# A minibinder against Lon protease from Paracoccaceae

The binder covered a mixed surface on the ATP-dependent Lon protease from Paracoccaceae: a loop with hydrophobic side chains, a helix bearing aromatic and charged residues, and neighboring strands and turns.

Target sequence: MPMLSPYDRVWLDRALVAIAAAEKGPSKSDLSTAPKLNLWIPQVNYRGELVLEGEVKAHPILGDDVIITSPLIALDPDRRWARTTSRWYRLGQCQLVTEQEETAHFHRLKIAPPNREQMQRRLAVYIEHLKQQDEEDRKAQAEANH

Starting binder, 84 residues with three helices: MRRDDIDIEELKRTLEQMYEVAEAAGLDPSMFAVDANEDELAEEIKELSRKLMRMIDELIEEAEKGDDDNRELYEIKDRLSRLW

This is the structural model for those sequences.
């Protein structure tokens, strides 16, 4: 496996930090300082990664805007917060109000079965993929330095 | 959220990443150059991110008009979203 570019290595390092943070869960301070994402909806970007689309308030860089986030690492089962590769978000109202809307949308996203448990499994698979990329890149770096 | 220490470092890193995205898209990074003090940096980066996103969208549209493959441009657009 070829070594990651410097750009891809930086982004993988940020994703690994996010994974470690998600494993611990957010602190009160993490959530009190996090931007709030309203009218949010899960989407899949062109790289096949789960992301959130929504209306953000108090984003540290963008302020108030309509955004598509960096890739999703963790989504609170109670939908109070999310962790992306870049940061924590507090979550407001989801665009998917009814269970029927949620099921139809998950089906469009190719989540099968189209339920919350399978969405969580997709996130876990993505996390394992990122950890495998890290291990493969570290091995490639070690071989190149030999 | 506006903590001076953390926001400034993140803003500088974000700007560097935006220059790399512009270069990957084939745009001259000097079109996005920022000469702002730290107090103005957040607003300048916000304006530049919108400008860069618009220019990438225009490149995608032009590729579609020419029936050219635009997958790489969409992947570059995803790289910009990775900052959020």
């Amino acid at each position: 496996m070829p070594m990651l570019s410097p750009y891809d290595r930086v982004w993988l390092d940020r994703a690994l930090v996010a994974i470690a943070a998600a494993e611990k869960g957010p602190s009160k301070s993490d959530l009190s300082t996090a931007p709030k994402l309203n009218l949010w909806i899960p989407q899949v970007n062109y790289r096949g990664e789960l992301v959130l689309e929504g209306e953000v308030k108090a984003h540290p860089i963008l302020g108030d805007d309509v955004i598509i986030t960096s890739p999703l690492i963790a989504l609170d089962p109670d939908r109070r917060w999310a962790r992306t590769t870049s940061r924590w978000y507090r979550l407001g109202q989801c665009q998917l109000v009814t269970e029927q809307e949620e099921t139809a949308h998950f089906h469009r996203l190719k989540i099968a079965p189209p339920n919350r448990e399978q969405m969580q499994r997709r996130l876990a698979v993505y996390i394992e993929h990122l950890k495998q990329q890290d291990e493969e890149d570290r091995k490639a770096q070690a071989e190149a330095n030999h | 959220m506006r903590r001076d220490d953390i926001d400034i470092e993140e803003l500088k890193r974000t700007l560097e990443q935006m220059y790399e995205v512009a270069e990957a898209a084939g745009l001259d990074p000097s079109m996005f150059a920022v000469d702002a003090n730290e107090d103005e940096l957040a607003e300048e980066i916000k304006e530049l991110s919108r400008k860069l996103m618009r220019m990438i969208d225009e490149l995608i549209e032009e590729a579609e008009k020419g029936d050219d493959d635009n997958r790489e441009l969409y992947e570059i657009k995803d790289r910009l979203s990775r900052l959020w």

Each mutant was made from the best design so far, called the reference, and compared with it. All structures and binding effects were computed rather than measured, and may be mistaken.

## Met1 to Phe, Tyr74 to Leu

Binder Met1 grazed target Thr33 and Pro60, while binder Tyr74, in helix 3, rested on target Tyr46. The swaps were predicted to diminish binding. No reliable placement emerged, leaving their separate effects unclear.

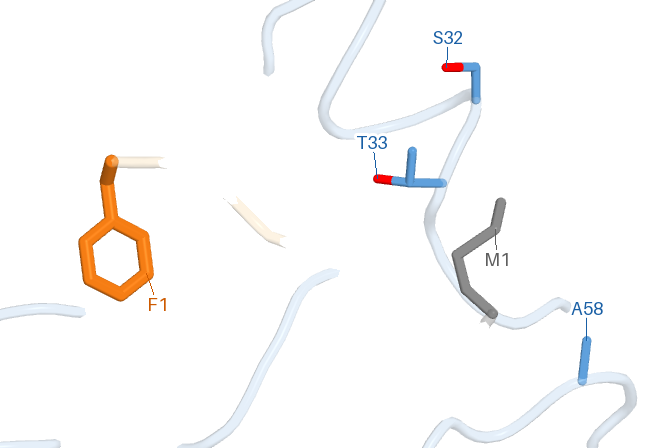
Met1 to Phe on the reference pose, with the old side chain gray, the new one orange, and target Ser32, Thr33 and Ala58 blue. Dashes in these pictures mark polar contacts in a single prediction; a bond that most other predictions lack is treated as absent in the text.

## Glu10 to Asp, Trp84 to Gln

Binder Glu10, in helix 1, brushed target Arg87. The binder's terminal Trp84 lay against target Ile61 and Leu62, its backbone hydrogen-bonded to Arg87 and Tyr89. The calculation disfavored this mutant. Its pose was uncertain, perhaps because polar glutamine covered the hydrophobic loop poorly.

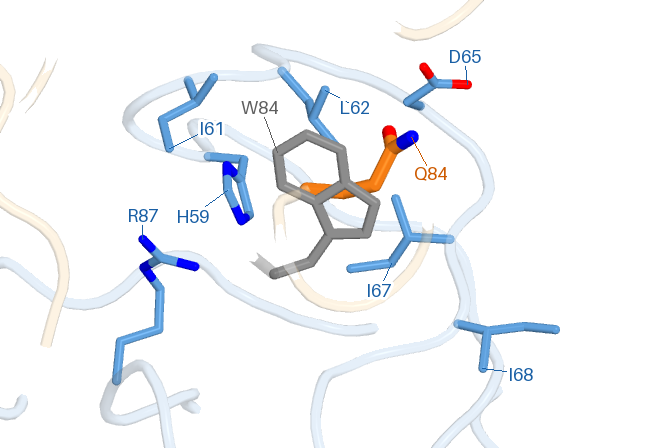
Trp84 to Gln on the reference pose, near target His59, Ile61 and Leu62.

## Glu10 to Tyr, Lys46 to Ala

Binder Glu10 lay just within reach of target Arg87, and binder Lys46, in helix 2, leaned on target Leu62. The mutant came out behind in the prediction, with no dependable pose. Losing either the acid or lysine's long hydrocarbon stem could have contributed.

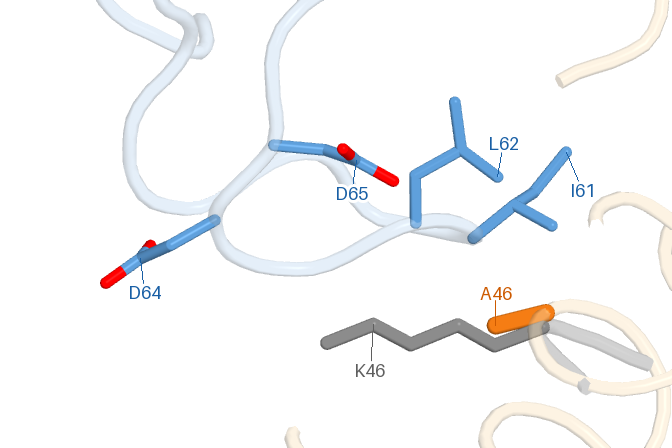
Lys46 to Ala on the reference pose, near target Leu62 and Asp65.

## Leu83 to Ala, Trp84 to Ile

Both binder tail residues hydrogen-bonded to target Arg87 through their backbones, and the tryptophan covered target Ile61 and Leu62. Shrinking both was expected to reduce affinity. The placement was unresolved, possibly because too little bulk remained to seat the tail.

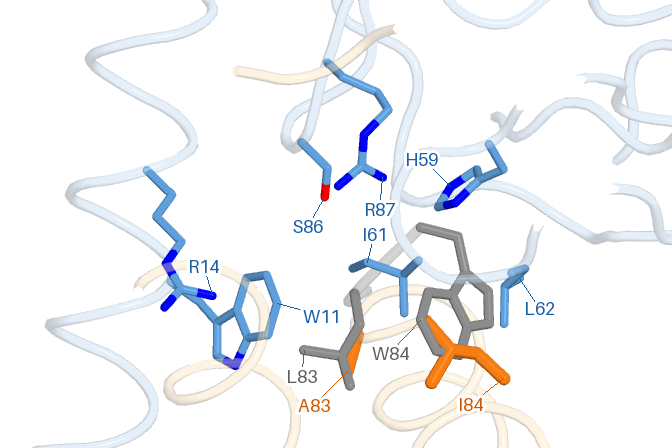
Leu83 to Ala and Trp84 to Ile on the reference pose, near target Trp11, Ile61 and Arg87.

## Arg82 to Gly, Trp84 to Ile

Binder Arg82 ended helix 3 against target Trp11, near the like charge of target Arg47, while binder Trp84 met the hydrophobic loop. The result was a poorer predicted binder with no clear pose. Both swaps removed packing surface, and glycine may also have loosened the helix end.

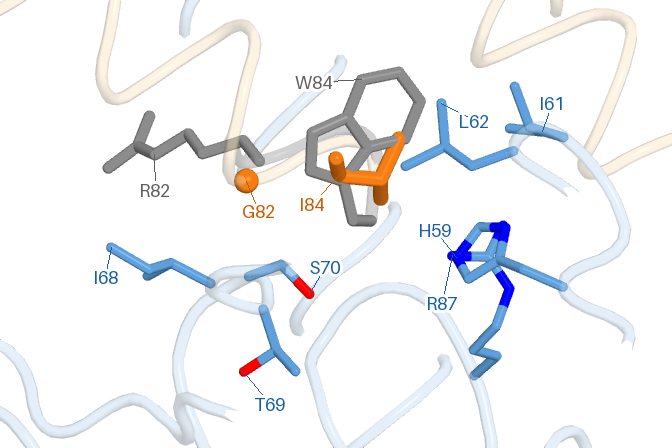
Arg82 to Gly and Trp84 to Ile, with target Ile61, Leu62 and Ser70.

## Arg71 to Glu, Leu83 to Val

Binder Arg71, in helix 3, had no lasting target contact, and binder Leu83 bonded to target Arg87 through its backbone. These swaps were predicted to boost binding, and both entered the reference.

Val83 kept the backbone bond, which requires no particular side chain. Binder Ile45 gained contact with target Ile61, and binder Trp84 with target His59. This suggested closer seating on the loop, though neither swap could be credited alone.

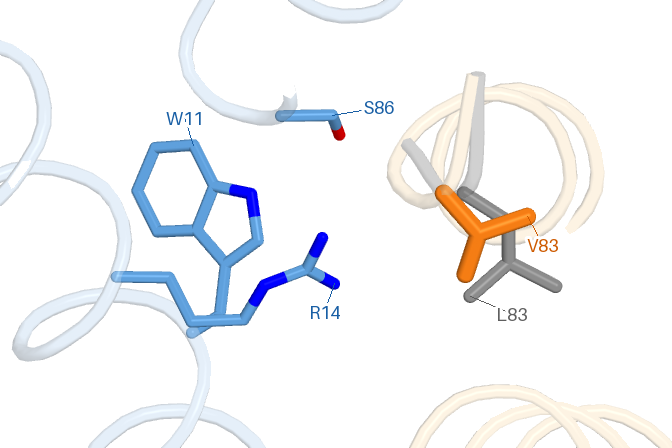
Leu83 to Val, with target Trp11, Arg14 and Ser86.

## Asp4 to Asn, Glu71 to Pro

Neither Asp4, in the binder's opening loop, nor its new Glu71 touched the target consistently. The calculation favored the mutant, which became the reference. The replacements also made no stable contact, but binder Glu75 now lay against target Arg47. Any benefit was probably indirect, through removing negative charges or reshaping helix 3.

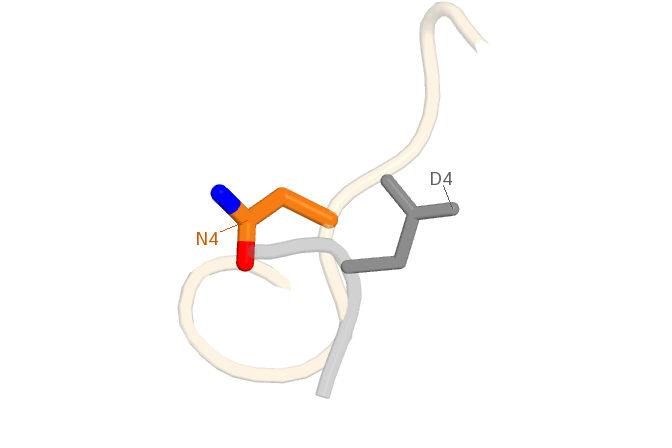
Asp4 to Asn, with no target residue close enough to draw.

## Ile45 to Tyr, Arg79 to Gln

Binder Ile45, in helix 2, met target Ile61, and binder Arg79, in helix 3, lay along target Tyr7. This mutant came out far behind in the prediction and could not be placed reliably. Tyrosine may have crowded the loop, while the shorter glutamine may have offered the aromatic ring less surface.

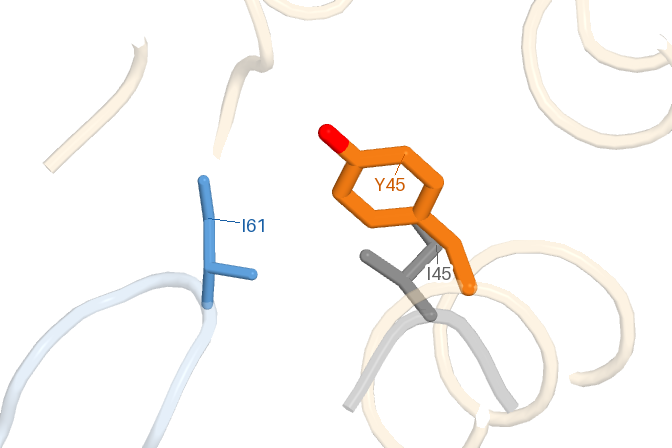
Ile45 to Tyr beside target Ile61.

## Glu10 to Asp, Trp84 to Ile

By now, binder Glu10 formed a salt bridge with target Arg87, and binder Trp84 spanned target His59, Ile61 and Leu62. The swaps were expected to reduce affinity sharply. The pose was indeterminate. Aspartate kept the charge but perhaps lacked the reach, and isoleucine probably could not replace the broad indole ring.

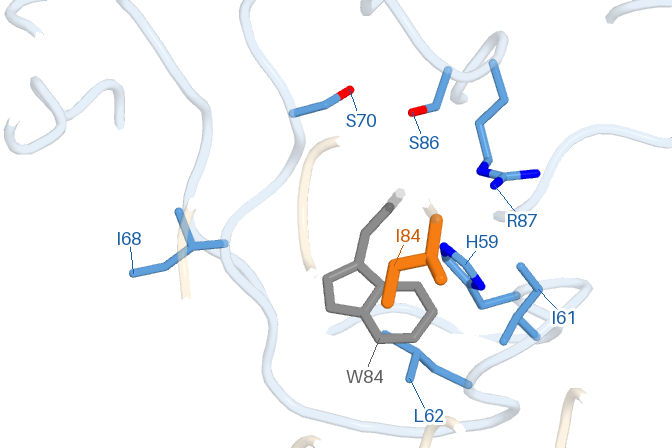
Trp84 to Ile, with target His59, Ile61, Leu62 and Arg87.

## Gln17 to Leu, Glu75 to Ala

Binder Gln17, in helix 1, touched target Tyr7, while binder Glu75, in helix 3, formed a salt bridge with target Arg47. The pair was strongly disfavored by the calculation, and no trustworthy pose emerged. Removing the acid was a plausible cause, although losing glutamine's polar amide could also have mattered.

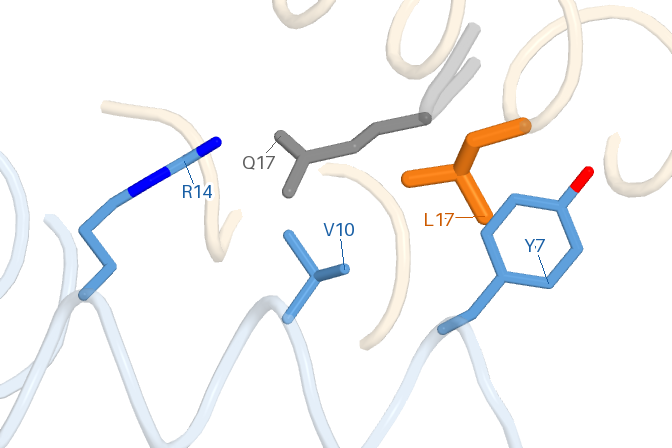
Gln17 to Leu, with target Tyr7, Val10 and Arg14.

## Leu11 to Gly, Ile45 to Tyr

Binder Leu11 and Ile45 converged on target Ile61 from helices 1 and 2. The mutant was a much poorer predicted binder, with uncertain placement. Glycine may have left a gap and destabilized its helix, while tyrosine may have been too bulky for the cluster.

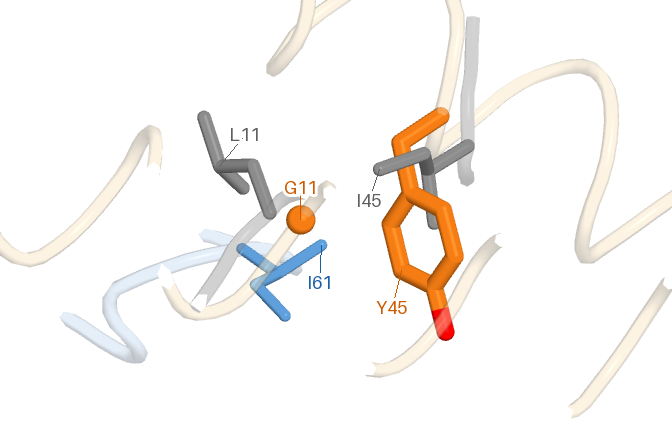
Leu11 to Gly and Ile45 to Tyr on the reference pose, around target Ile61.

## Arg13 to Gln, Trp84 to Asp

Binder Arg13, in helix 1, sat near the like charge of target Arg14, and binder Trp84 covered target His59, Ile61 and Leu62. The swaps were predicted to diminish binding greatly. No convincing pose was found. A small, charged side chain on the hydrophobic loop likely outweighed any relief of repulsion.

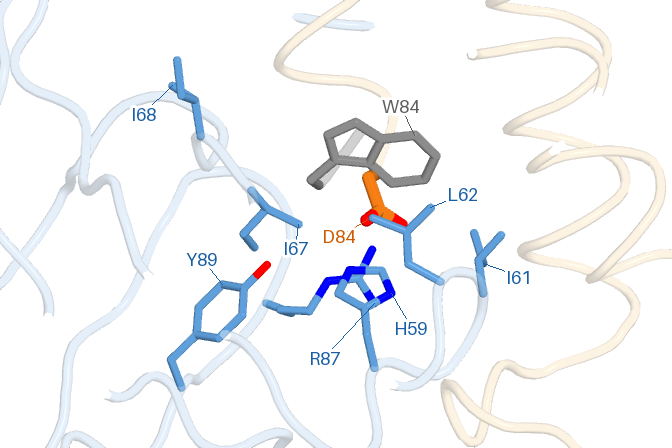
Trp84 to Asp on the reference pose, near target His59, Ile61 and Leu62.

## Arg82 to Gly, Trp84 to Val

Binder Arg82 rested on target Trp11 and formed a salt bridge with target Asp8, while binder Trp84 lay across the hydrophobic loop. The calculation heavily disfavored this mutant and left its placement in doubt. Removing both large side chains probably weakened the hold on the target's helix and loop together.

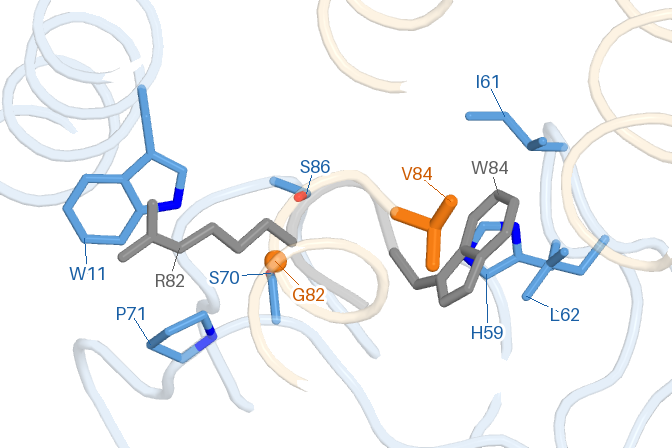
Arg82 to Gly and Trp84 to Val, with target Trp11, Ile61 and Leu62.

## Arg13 to Gln, Ser81 to Asn

Binder Arg13 still faced target Arg14, and binder Ser81, in helix 3, shared a backbone hydrogen bond with target Ser70. The mutant was expected to enhance affinity greatly and became the reference.

Gln13 made no persistent contact, while Asn81 kept the backbone bond and reached target Ile68. Binder Met1 settled against target Gly63, and binder Asn4 hydrogen-bonded to the backbones of target Thr33 and Ala58. Less repulsion and added packing may both have helped, but their shares could not be separated.

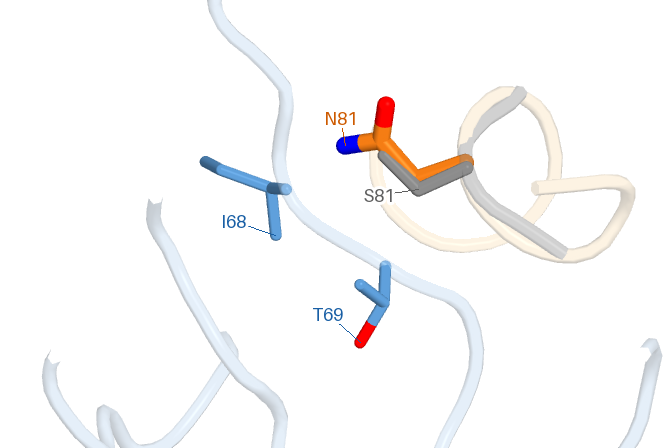
Ser81 to Asn, with target Ile68 and Thr69.

## Met53 to Arg, Tyr74 to Arg

Binder Met53, in helix 2, had no regular target partner, and binder Tyr74 lay on target Tyr46. Predicted binding was essentially unchanged, so the reference stood. Arg74 still met that ring, suggesting that its long, flat-tipped side chain could substitute for tyrosine. Binder Asp78 lost its packing and hydrogen bond with target Arg47.

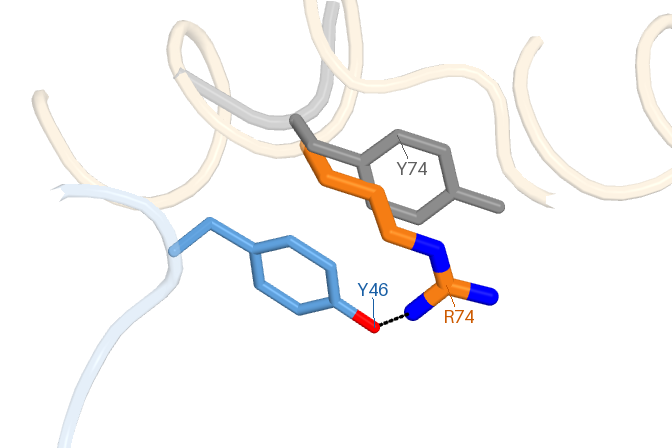
Tyr74 to Arg beside target Tyr46.

## Met53 to Arg, Trp84 to Ile

Binder Met53 again started without a partner, while binder Trp84 covered target His59, Ile61 and Leu62. This mutant fell far behind in the prediction.

Ile84 retained target Ile61 and Leu62 but lost His59, and its backbone bonded to target Arg87 instead of Tyr89. Binder Met1 and Arg3 lost contacts with the same hydrophobic loop. New salt bridges, from binder Arg53 to target Asp65 and binder Arg82 to target Glu49, did not compensate. Since Arg53 had been tolerated in the preceding mutant, losing tryptophan was the likelier cause.

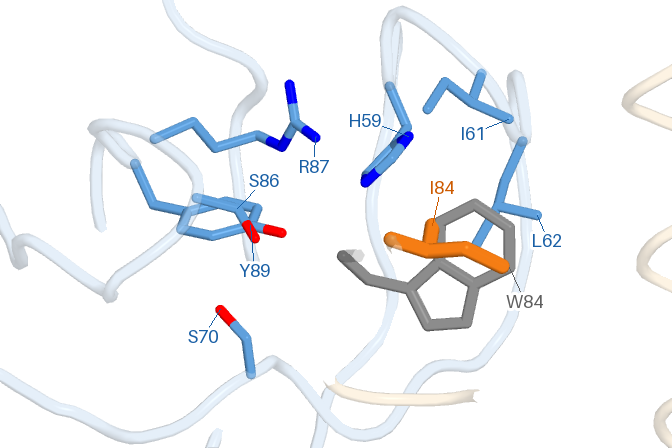
Trp84 to Ile, with target His59, Ile61, Leu62 and Tyr89.

## The resulting design and what the target wanted

The best design, a far better predicted binder than the start, carried Asp4 to Asn, Arg13 to Gln, Arg71 to Pro, Ser81 to Asn and Leu83 to Val.

Final sequence: MRRNDIDIEELKQTLEQMYEVAEAAGLDPSMFAVDANEDELAEEIKELSRKLMRMIDELIEEAEKGDDDNPELYEIKDRLNRVW

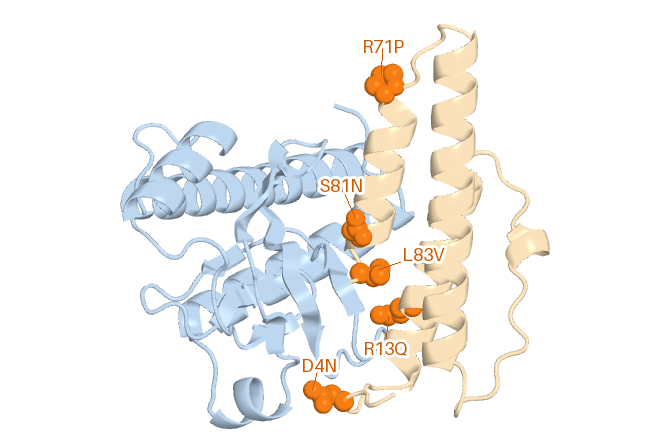
The final complex, with the target pale blue, the binder pale orange and side chains differing from the start as orange spheres.

The predictions favored nonpolar cover around target Ile61, supplied by binder Ile6, Leu11, Thr14 and Ile45, with a broad aromatic side chain at position 84. Every mutant lacking Trp84 fell behind, although each also carried a second swap.

Around this core, the favored design matched charges: binder Glu10 and Glu75 met target Arg87 and Arg47, binder Lys46 and Arg50 met target Asp65, and binder Arg82 met target Asp8. Binder Asn4 and Asp78 hydrogen-bonded to the target backbone, while neutral amides suited binder positions 13 and 81. Either tyrosine or arginine appeared acceptable at binder position 74.

The calculations argued against combinations that put a smaller residue at binder position 84, tyrosine at 45 or glycine at 11 or 82, or that trimmed the salt-bridging side chains. They favored keeping the hydrophobic loop covered and avoiding a positive charge opposite target Arg14.